User: The target is a BPL/LPL catalytic domain-containing protein from Coriobacteriales.

Target sequence: MEGFTLGRPALVCRWRLAHHLLPLENRHLRALAQRRVNGVPVSTQLVAWAKQHIEWTLGDGSGEHPDGVLMLVVDERGQAAMSVGPYEPLETISVSELASRVRLAAREARSTGVSPETLWLVREGQLVWGIEPSERPSGAATLVSDLARAEGLVVTRRAGLAHALLQGNVAYDEAFLVSDEHGVVGADDAQGPCAQHFARDYEKLLSTTRR

Starting nanobody, numbered sequentially: EVQLVESGGGLVQPGGSLRLSCAASGRTSRISAEAWYRQAPGKGRELVAGISRSGSTHYADSVKGRFTISRDNAKNTLYLQMNSLRPEDTAVYYCAAWWYTETSGGQFWFFLNPYWGQGTLVTVSS

Predicted starting complex, target first:
Amino acid sequence: MEGFTLGRPALVCRWRLAHHLLPLENRHLRALAQRRVNGVPVSTQLVAWAKQHIEWTLGDGSGEHPDGVLMLVVDERGQAAMSVGPYEPLETISVSELASRVRLAAREARSTGVSPETLWLVREGQLVWGIEPSERPSGAATLVSDLARAEGLVVTRRAGLAHALLQGNVAYDEAFLVSDEHGVVGADDAQGPCAQHFARDYEKLLSTTRR
Amino acid sequence: EVQLVESGGGLVQPGGSLRLSCAASGRTSRISAEAWYRQAPGKGRELVAGISRSGSTHYADSVKGRFTISRDNAKNTLYLQMNSLRPEDTAVYYCAAWWYTETSGGQFWFFLNPYWGQGTLVTVSS
């Protein structure tokens, strides 16, 4: 046990819990499996271990935060740990603040291959999803993409979306964040019915999660 | 540091029963979860049964209803009661124990790499 310490973090996942469970568990685990640490894909053993602990150690009421956040950390040597803590909602956030936040998250994704949070825009009833061609989507992003498709909405992927928005080079009616930790969060200065729709769908998923 | 020693393996006929024990020593107060794994020749190691710190139990589908995991905290010993044994249960059985720590802020950390025992062989054959 003295040798069980974490070095520098190389991968951090923060996933929202509901009712002692992990909603979107399979989506999050598939996205975890697509991530890399030092250029090496996350092992099948790590994914299987994470699933075991979500299902029987952390989800059986042993954690103090039934509606909190599960954090999984993998260090640069491939050692891993997980922790459960309280959920802290995002404060009120503008479109420019969302874009800046997503650009920082995208820098981490260059090494891991998956961004935990992405920027989405609504323009004339169509969705634009900020994701690079080389990135794989996070669990929450796959949910929103699938919901949009099932509802007949057009979704276009756009590389460099956050940067283009900060430069004033993209028009939008609404803007929102899709985040593994925070779900769907509309920008204060670009709220609208589409962003609110997806935010309500996400909250409904959380409220109806059960064993 | 935690040391795990399995015992109770052996040869048993199909339909028979066996009870495995795993004695834990060292700094056992920080064990977050324990489990039994098994490994048949030429196969990967697979989960058989687990028990959380709170006592919740979990079983692989292949053993559900036949095997029972339990823990005696006073003896720091994990048990696996195996009933209605089948030839496909033949394997080396390993116990595993996961460690946790608590930071000064009260955050609990559960580490992915467990301590392992050395294993005990179970053979189910006529």

Model: Every structure and binding effect discussed here is computed rather than measured.

User: Is the Y115A design worse at binding than the starting baseline?

Model: No, it is predicted to be equivalent. In CDR3, Tyr115 rests against target Met1 and hydrogen-bonds to its backbone. Alanine gives up both contacts, while binder Ala35 and Leu47 reach target Trp56, possibly compensating. The baseline stays.

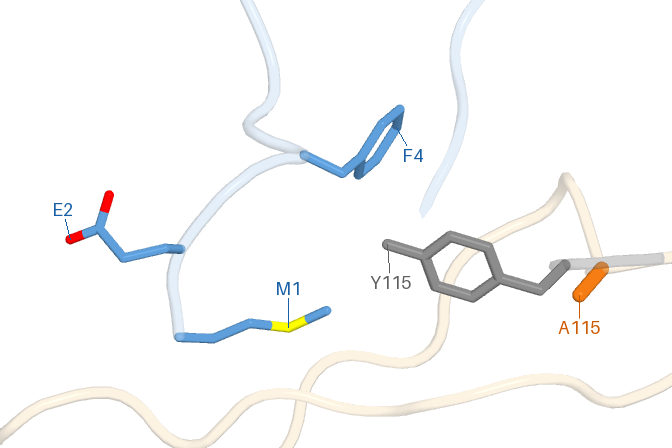
Y115A near target Met1 and Phe4, with the old side chain gray, the new orange and target residues blue. Each close-up shows one of several predicted models, with close polar atoms joined by dashes; a bond that most other predictions lack is treated as absent in the text.

User: Does S54N tend to improve or spoil binding?

Model: Neither, by prediction, so Ser54 stays. This CDR2 swap trades a hydrogen bond to target Asp60 for packing against the same residue.

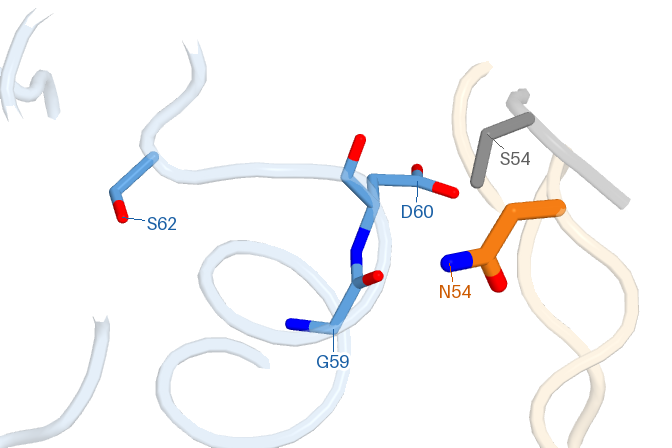
S54N beside target Gly59, Asp60 and Ser62.

User: Is H58Q with L112I predicted to improve on the baseline?

Model: Yes, an improvement, and both carry forward. In CDR2, Gln58 leans on target Trp56 as histidine does. In CDR3, Ile112 keeps leucine's contact with target Leu46 and backbone bond to Ala80, but exchanges Trp49 for Ala50 and Met82. Its branching may suit that hydrophobic patch, though neither swap is tested alone.

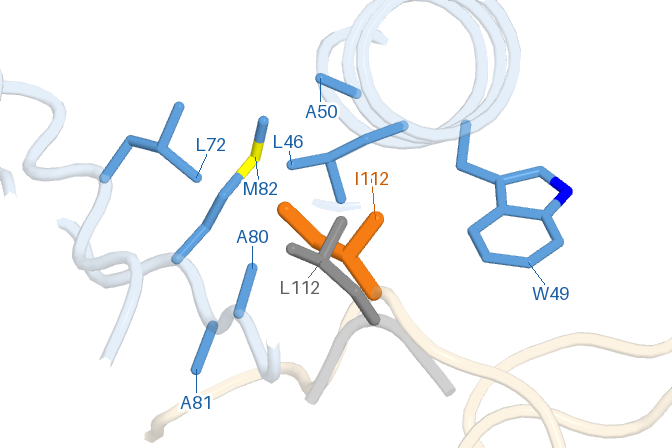
L112I among target Leu46, Trp49, Ala50, Ala80 and Met82.

User: Is the nanobody a worse binder after A33V and I112Y?

Model: Yes, it is expected to bind worse, so both are dropped. Val33 in CDR1 adds target His53 to alanine's contact with Trp56. Binder Tyr112 touches target Trp49 instead of Ala50 and Met82, and binder Trp98 loses target Trp56. Added bulk at either position may disturb the fit.

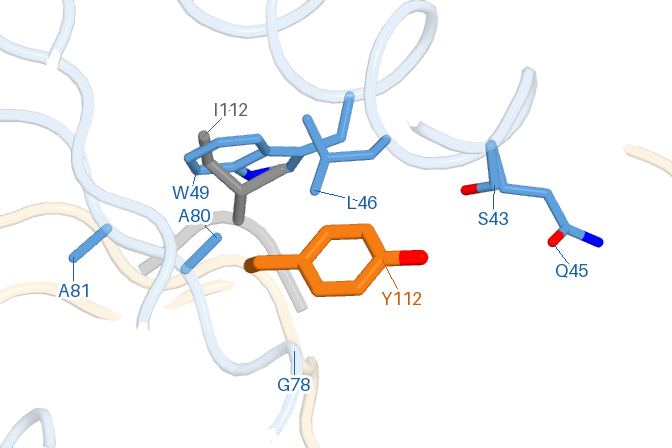
I112Y near target Leu46, Trp49 and Ala80.

User: Is the design with R27G and S52M worse than the baseline?

Model: No, it is computed to be equivalent, and neither is kept. Removing Arg27 from CDR1 costs a salt bridge to target Glu2. In CDR2, Met52 lies against target Trp56 as serine does, and binder Gln58 gains a hydrogen bond to that tryptophan, perhaps offsetting the loss.

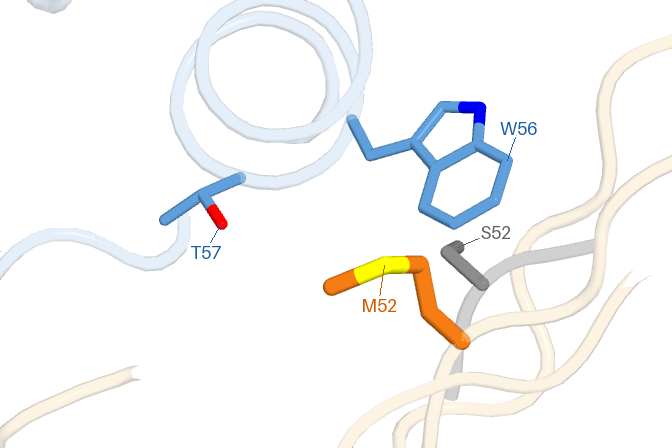
S52M beside target Trp56 and Thr57.

User: Do S56W and W109L together improve or spoil binding?

Model: They spoil predicted binding, and the baseline stands. In CDR2, Ser56 only grazes target Trp56, whereas the new tryptophan settles against target Glu55 and Trp56. In CDR3, however, Trp109 covers target strand residues Met71, Val73, Ala81, Met82 and Ser83, and leucine retains only Ala81. That lost coverage is the likelier cause.

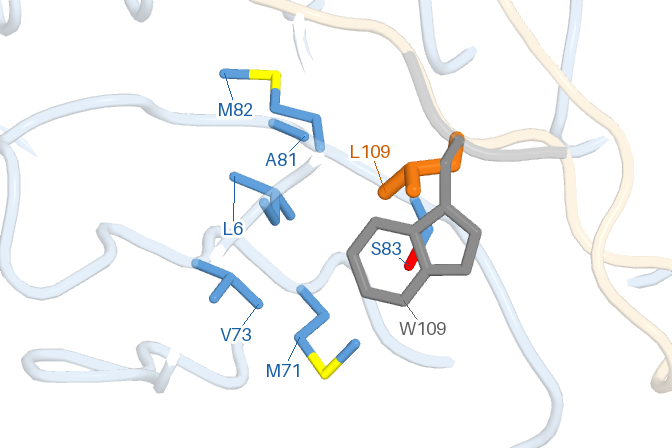
W109L facing target Met71, Val73 and Ala81 through Ser83.

User: Are F110Q and F111L predicted to be an improvement?

Model: No, a step backward, so both CDR3 phenylalanines stay. Binder Phe110 lies against target Thr57, Asp60 and Gly61. Glutamine keeps the backbone bond to target Met82 but turns to hydrogen-bond with Trp49 and His53. Binder Leu111 holds target Phe4 while losing Thr5, Leu6 and Ala81. The new polar bonds apparently cannot replace the aromatic packing.

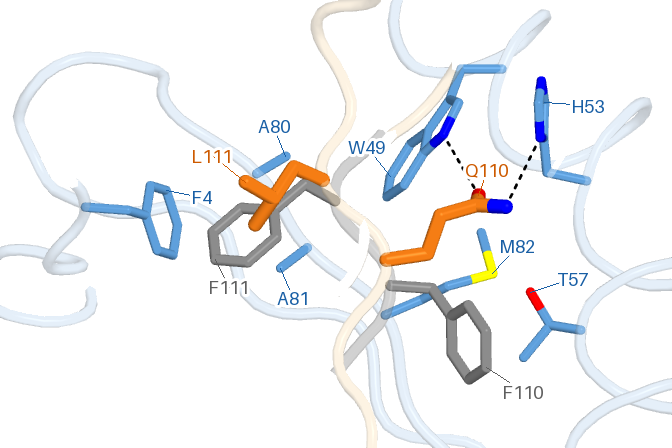
F110Q and F111L with target Phe4, Trp49, His53, Thr57 and Met82.

User: Does the nanobody bind worse after W109I and N113T?

Model: Yes, modelled binding is worse, and neither is kept. Binder Ile109 only brushes target Ala81 through Ser83, leaving Met71 and Val73. Nearby in CDR3, Thr113 keeps asparagine's hydrogen bond to target Ala80, loses the one to Gly78 and touches Phe4. Shrinking binder Trp109 is again suspect, though not isolated.

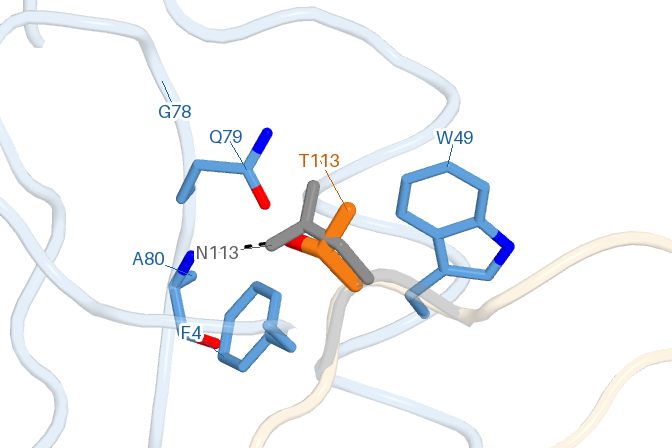
N113T near target Phe4, Gly78, Gln79 and Ala80.

User: Is the S54G design worse than the baseline?

Model: Yes, it is predicted to be worse, so serine remains. Binder Ser54 scarcely reaches target Asp60 in this baseline, while glycine bonds to it through its backbone. Elsewhere, binder Phe110 loses target Asp60, and binder Phe111 loses target Thr5 and Leu6. The local contacts do not explain the decline.

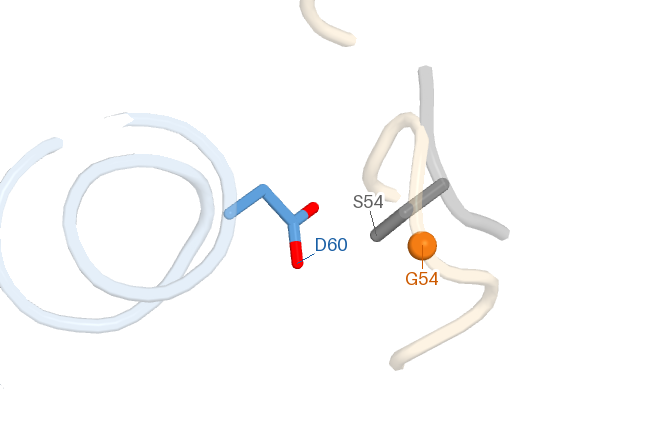
S54G beside target Asp60.

User: Does S56I help or harm binding?

Model: It is predicted to help, and joins the baseline. Where serine hardly meets the target, isoleucine nestles against target Glu55 and Trp56 and makes a backbone hydrogen bond to the latter. Binder Ser54 and Gln58 gain hydrogen bonds to target Asp60 and Gln52, respectively. A branched hydrophobic side chain seems to seat CDR2 against this helix.

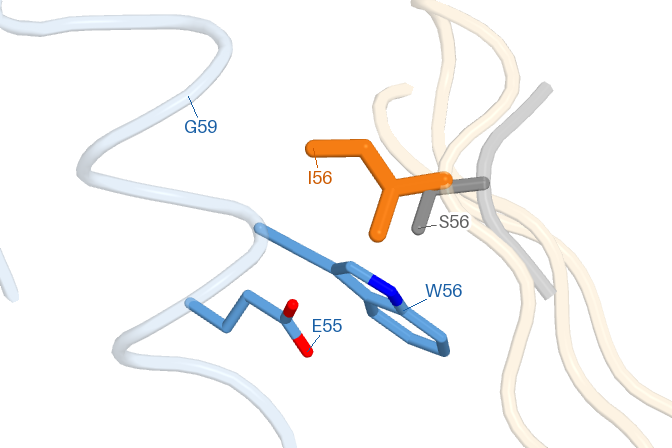
S56I beside target Glu55, Trp56 and Gly59.

User: Is S32V with I56L predicted to improve on that?

Model: No, a large step backward, and both are discarded. In CDR1, serine and valine alike only skim target Asp60. Binder Leu56 loses isoleucine's hold on target Trp56 and just grazes Glu55, while binder Gln58 releases target Gln52. Shape, beyond hydrophobicity, may matter at binder position 56, although Val32 could contribute.

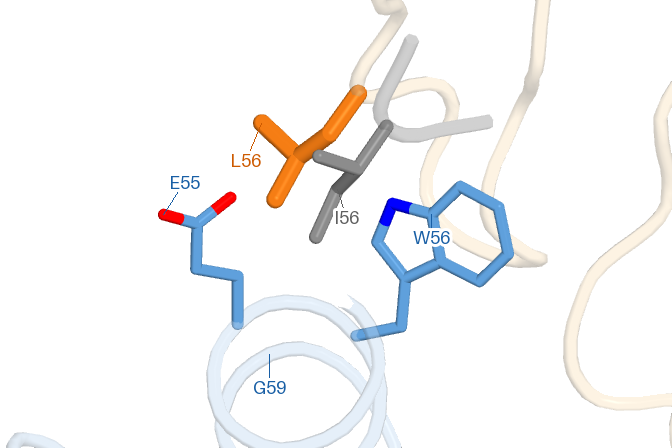
I56L near target Glu55, Trp56 and Gly59.

User: Is it a worse binder after Q58N and F110L?

Model: Yes, it is expected to bind worse, so the baseline holds. The binder's shorter Asn58 still touches target Trp56 but no longer reaches Gln52. Binder Leu110 shifts from target Thr57 and Gly61 to His53 and Met82. Binder Tyr37 and Ile56 also lose hydrogen bonds. Either swap could be responsible.

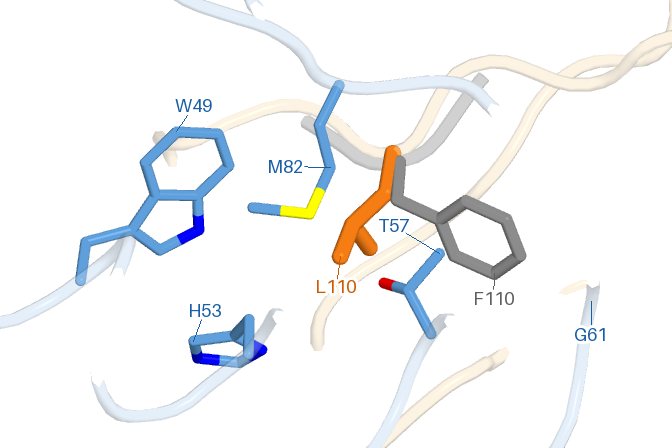
F110L among target His53, Thr57, Gly61 and Met82.

User: Is F110N alone worse than the baseline?

Model: Yes, it is computed to be worse, and Phe110 stays. Asparagine preserves the backbone bond to target Met82 but loses the packing against Thr57 and Gly61. This single swap suggests the ring itself matters, consistent with the glutamine and leucine designs.

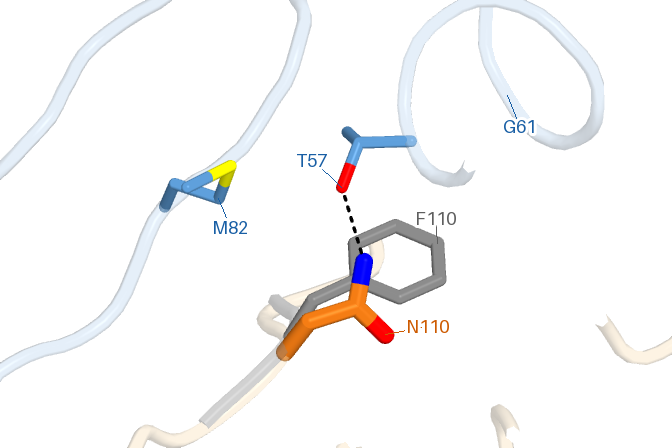
F110N near target Thr57, Gly61 and Met82.

User: Do T57I and F111Y tend to improve or spoil binding?

Model: They improve predicted binding, and both carry forward. CDR2 position 57 has no lasting target contact before or after. Binder Tyr111 keeps phenylalanine's contacts with target Phe4 and Ala81 but loses Leu6. The contacts neither explain the gain nor show which swap supplies it.

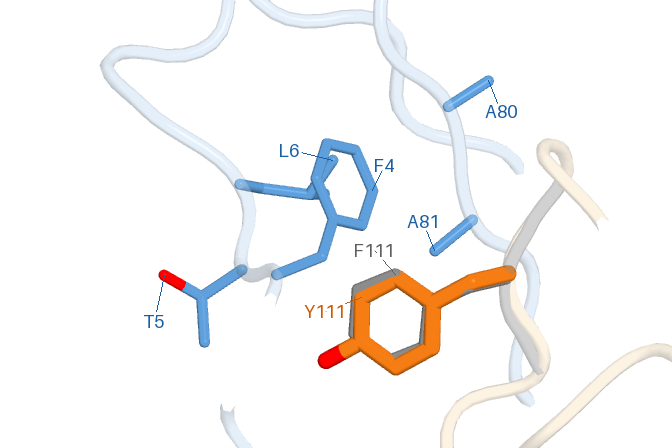
F111Y beside target Phe4, Leu6 and Ala81.

User: Is F108Y with I112Y a predicted improvement?

Model: No, roughly equal, so neither is adopted. CDR3 position 108 bonds to target Ser83 through its backbone with either ring. Binder Tyr112 adds target Gln45 to isoleucine's contacts with Leu46, Trp49 and Ala80, while binder Tyr111 loses target Phe4. Tyrosine thus seems tolerable at 112, and the earlier decline may reflect A33V or the different baseline.

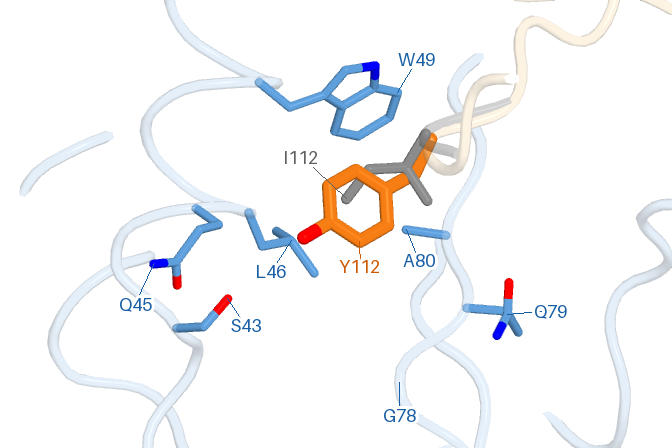
I112Y near target Gln45, Leu46, Trp49 and Ala80.

User: Which design is best overall, and what does this target want?

Model: The best carries S56I, T57I, H58Q, F111Y and L112I. It is predicted to bind far better than the start, with a confidently modelled interface.

Final sequence: EVQLVESGGGLVQPGGSLRLSCAASGRTSRISAEAWYRQAPGKGRELVAGISRSGIIQYADSVKGRFTISRDNAKNTLYLQMNSLRPEDTAVYYCAAWWYTETSGGQFWFYINPYWGQGTLVTVSS

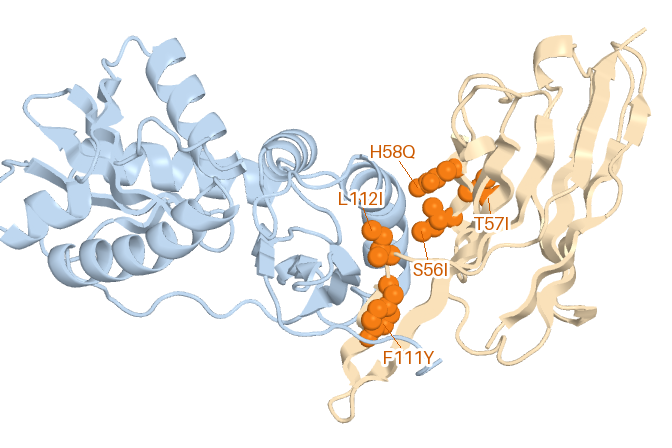
The final complex, with the target pale blue, the binder pale orange and side chains that differ from the start as orange spheres.

The predictions favor a CDR3 whose backbone bonds to target Ala80, Met82 and Ser83 while large side chains cover the surroundings. In the binder, that means tryptophan at 109, phenylalanine at 110, an aromatic ring at 111 and a hydrophobic residue such as isoleucine at 112. Along the helix around target Trp56, they favor binder Ile56 for packing, with Ser54 and Gln58 supplying hydrogen bonds.

They disfavor glycine at binder position 54 and losing the ring at 110. On the evidence of paired swaps only, they also argue against shrinking binder Trp109 and, most strongly, against combining Leu56 with Val32.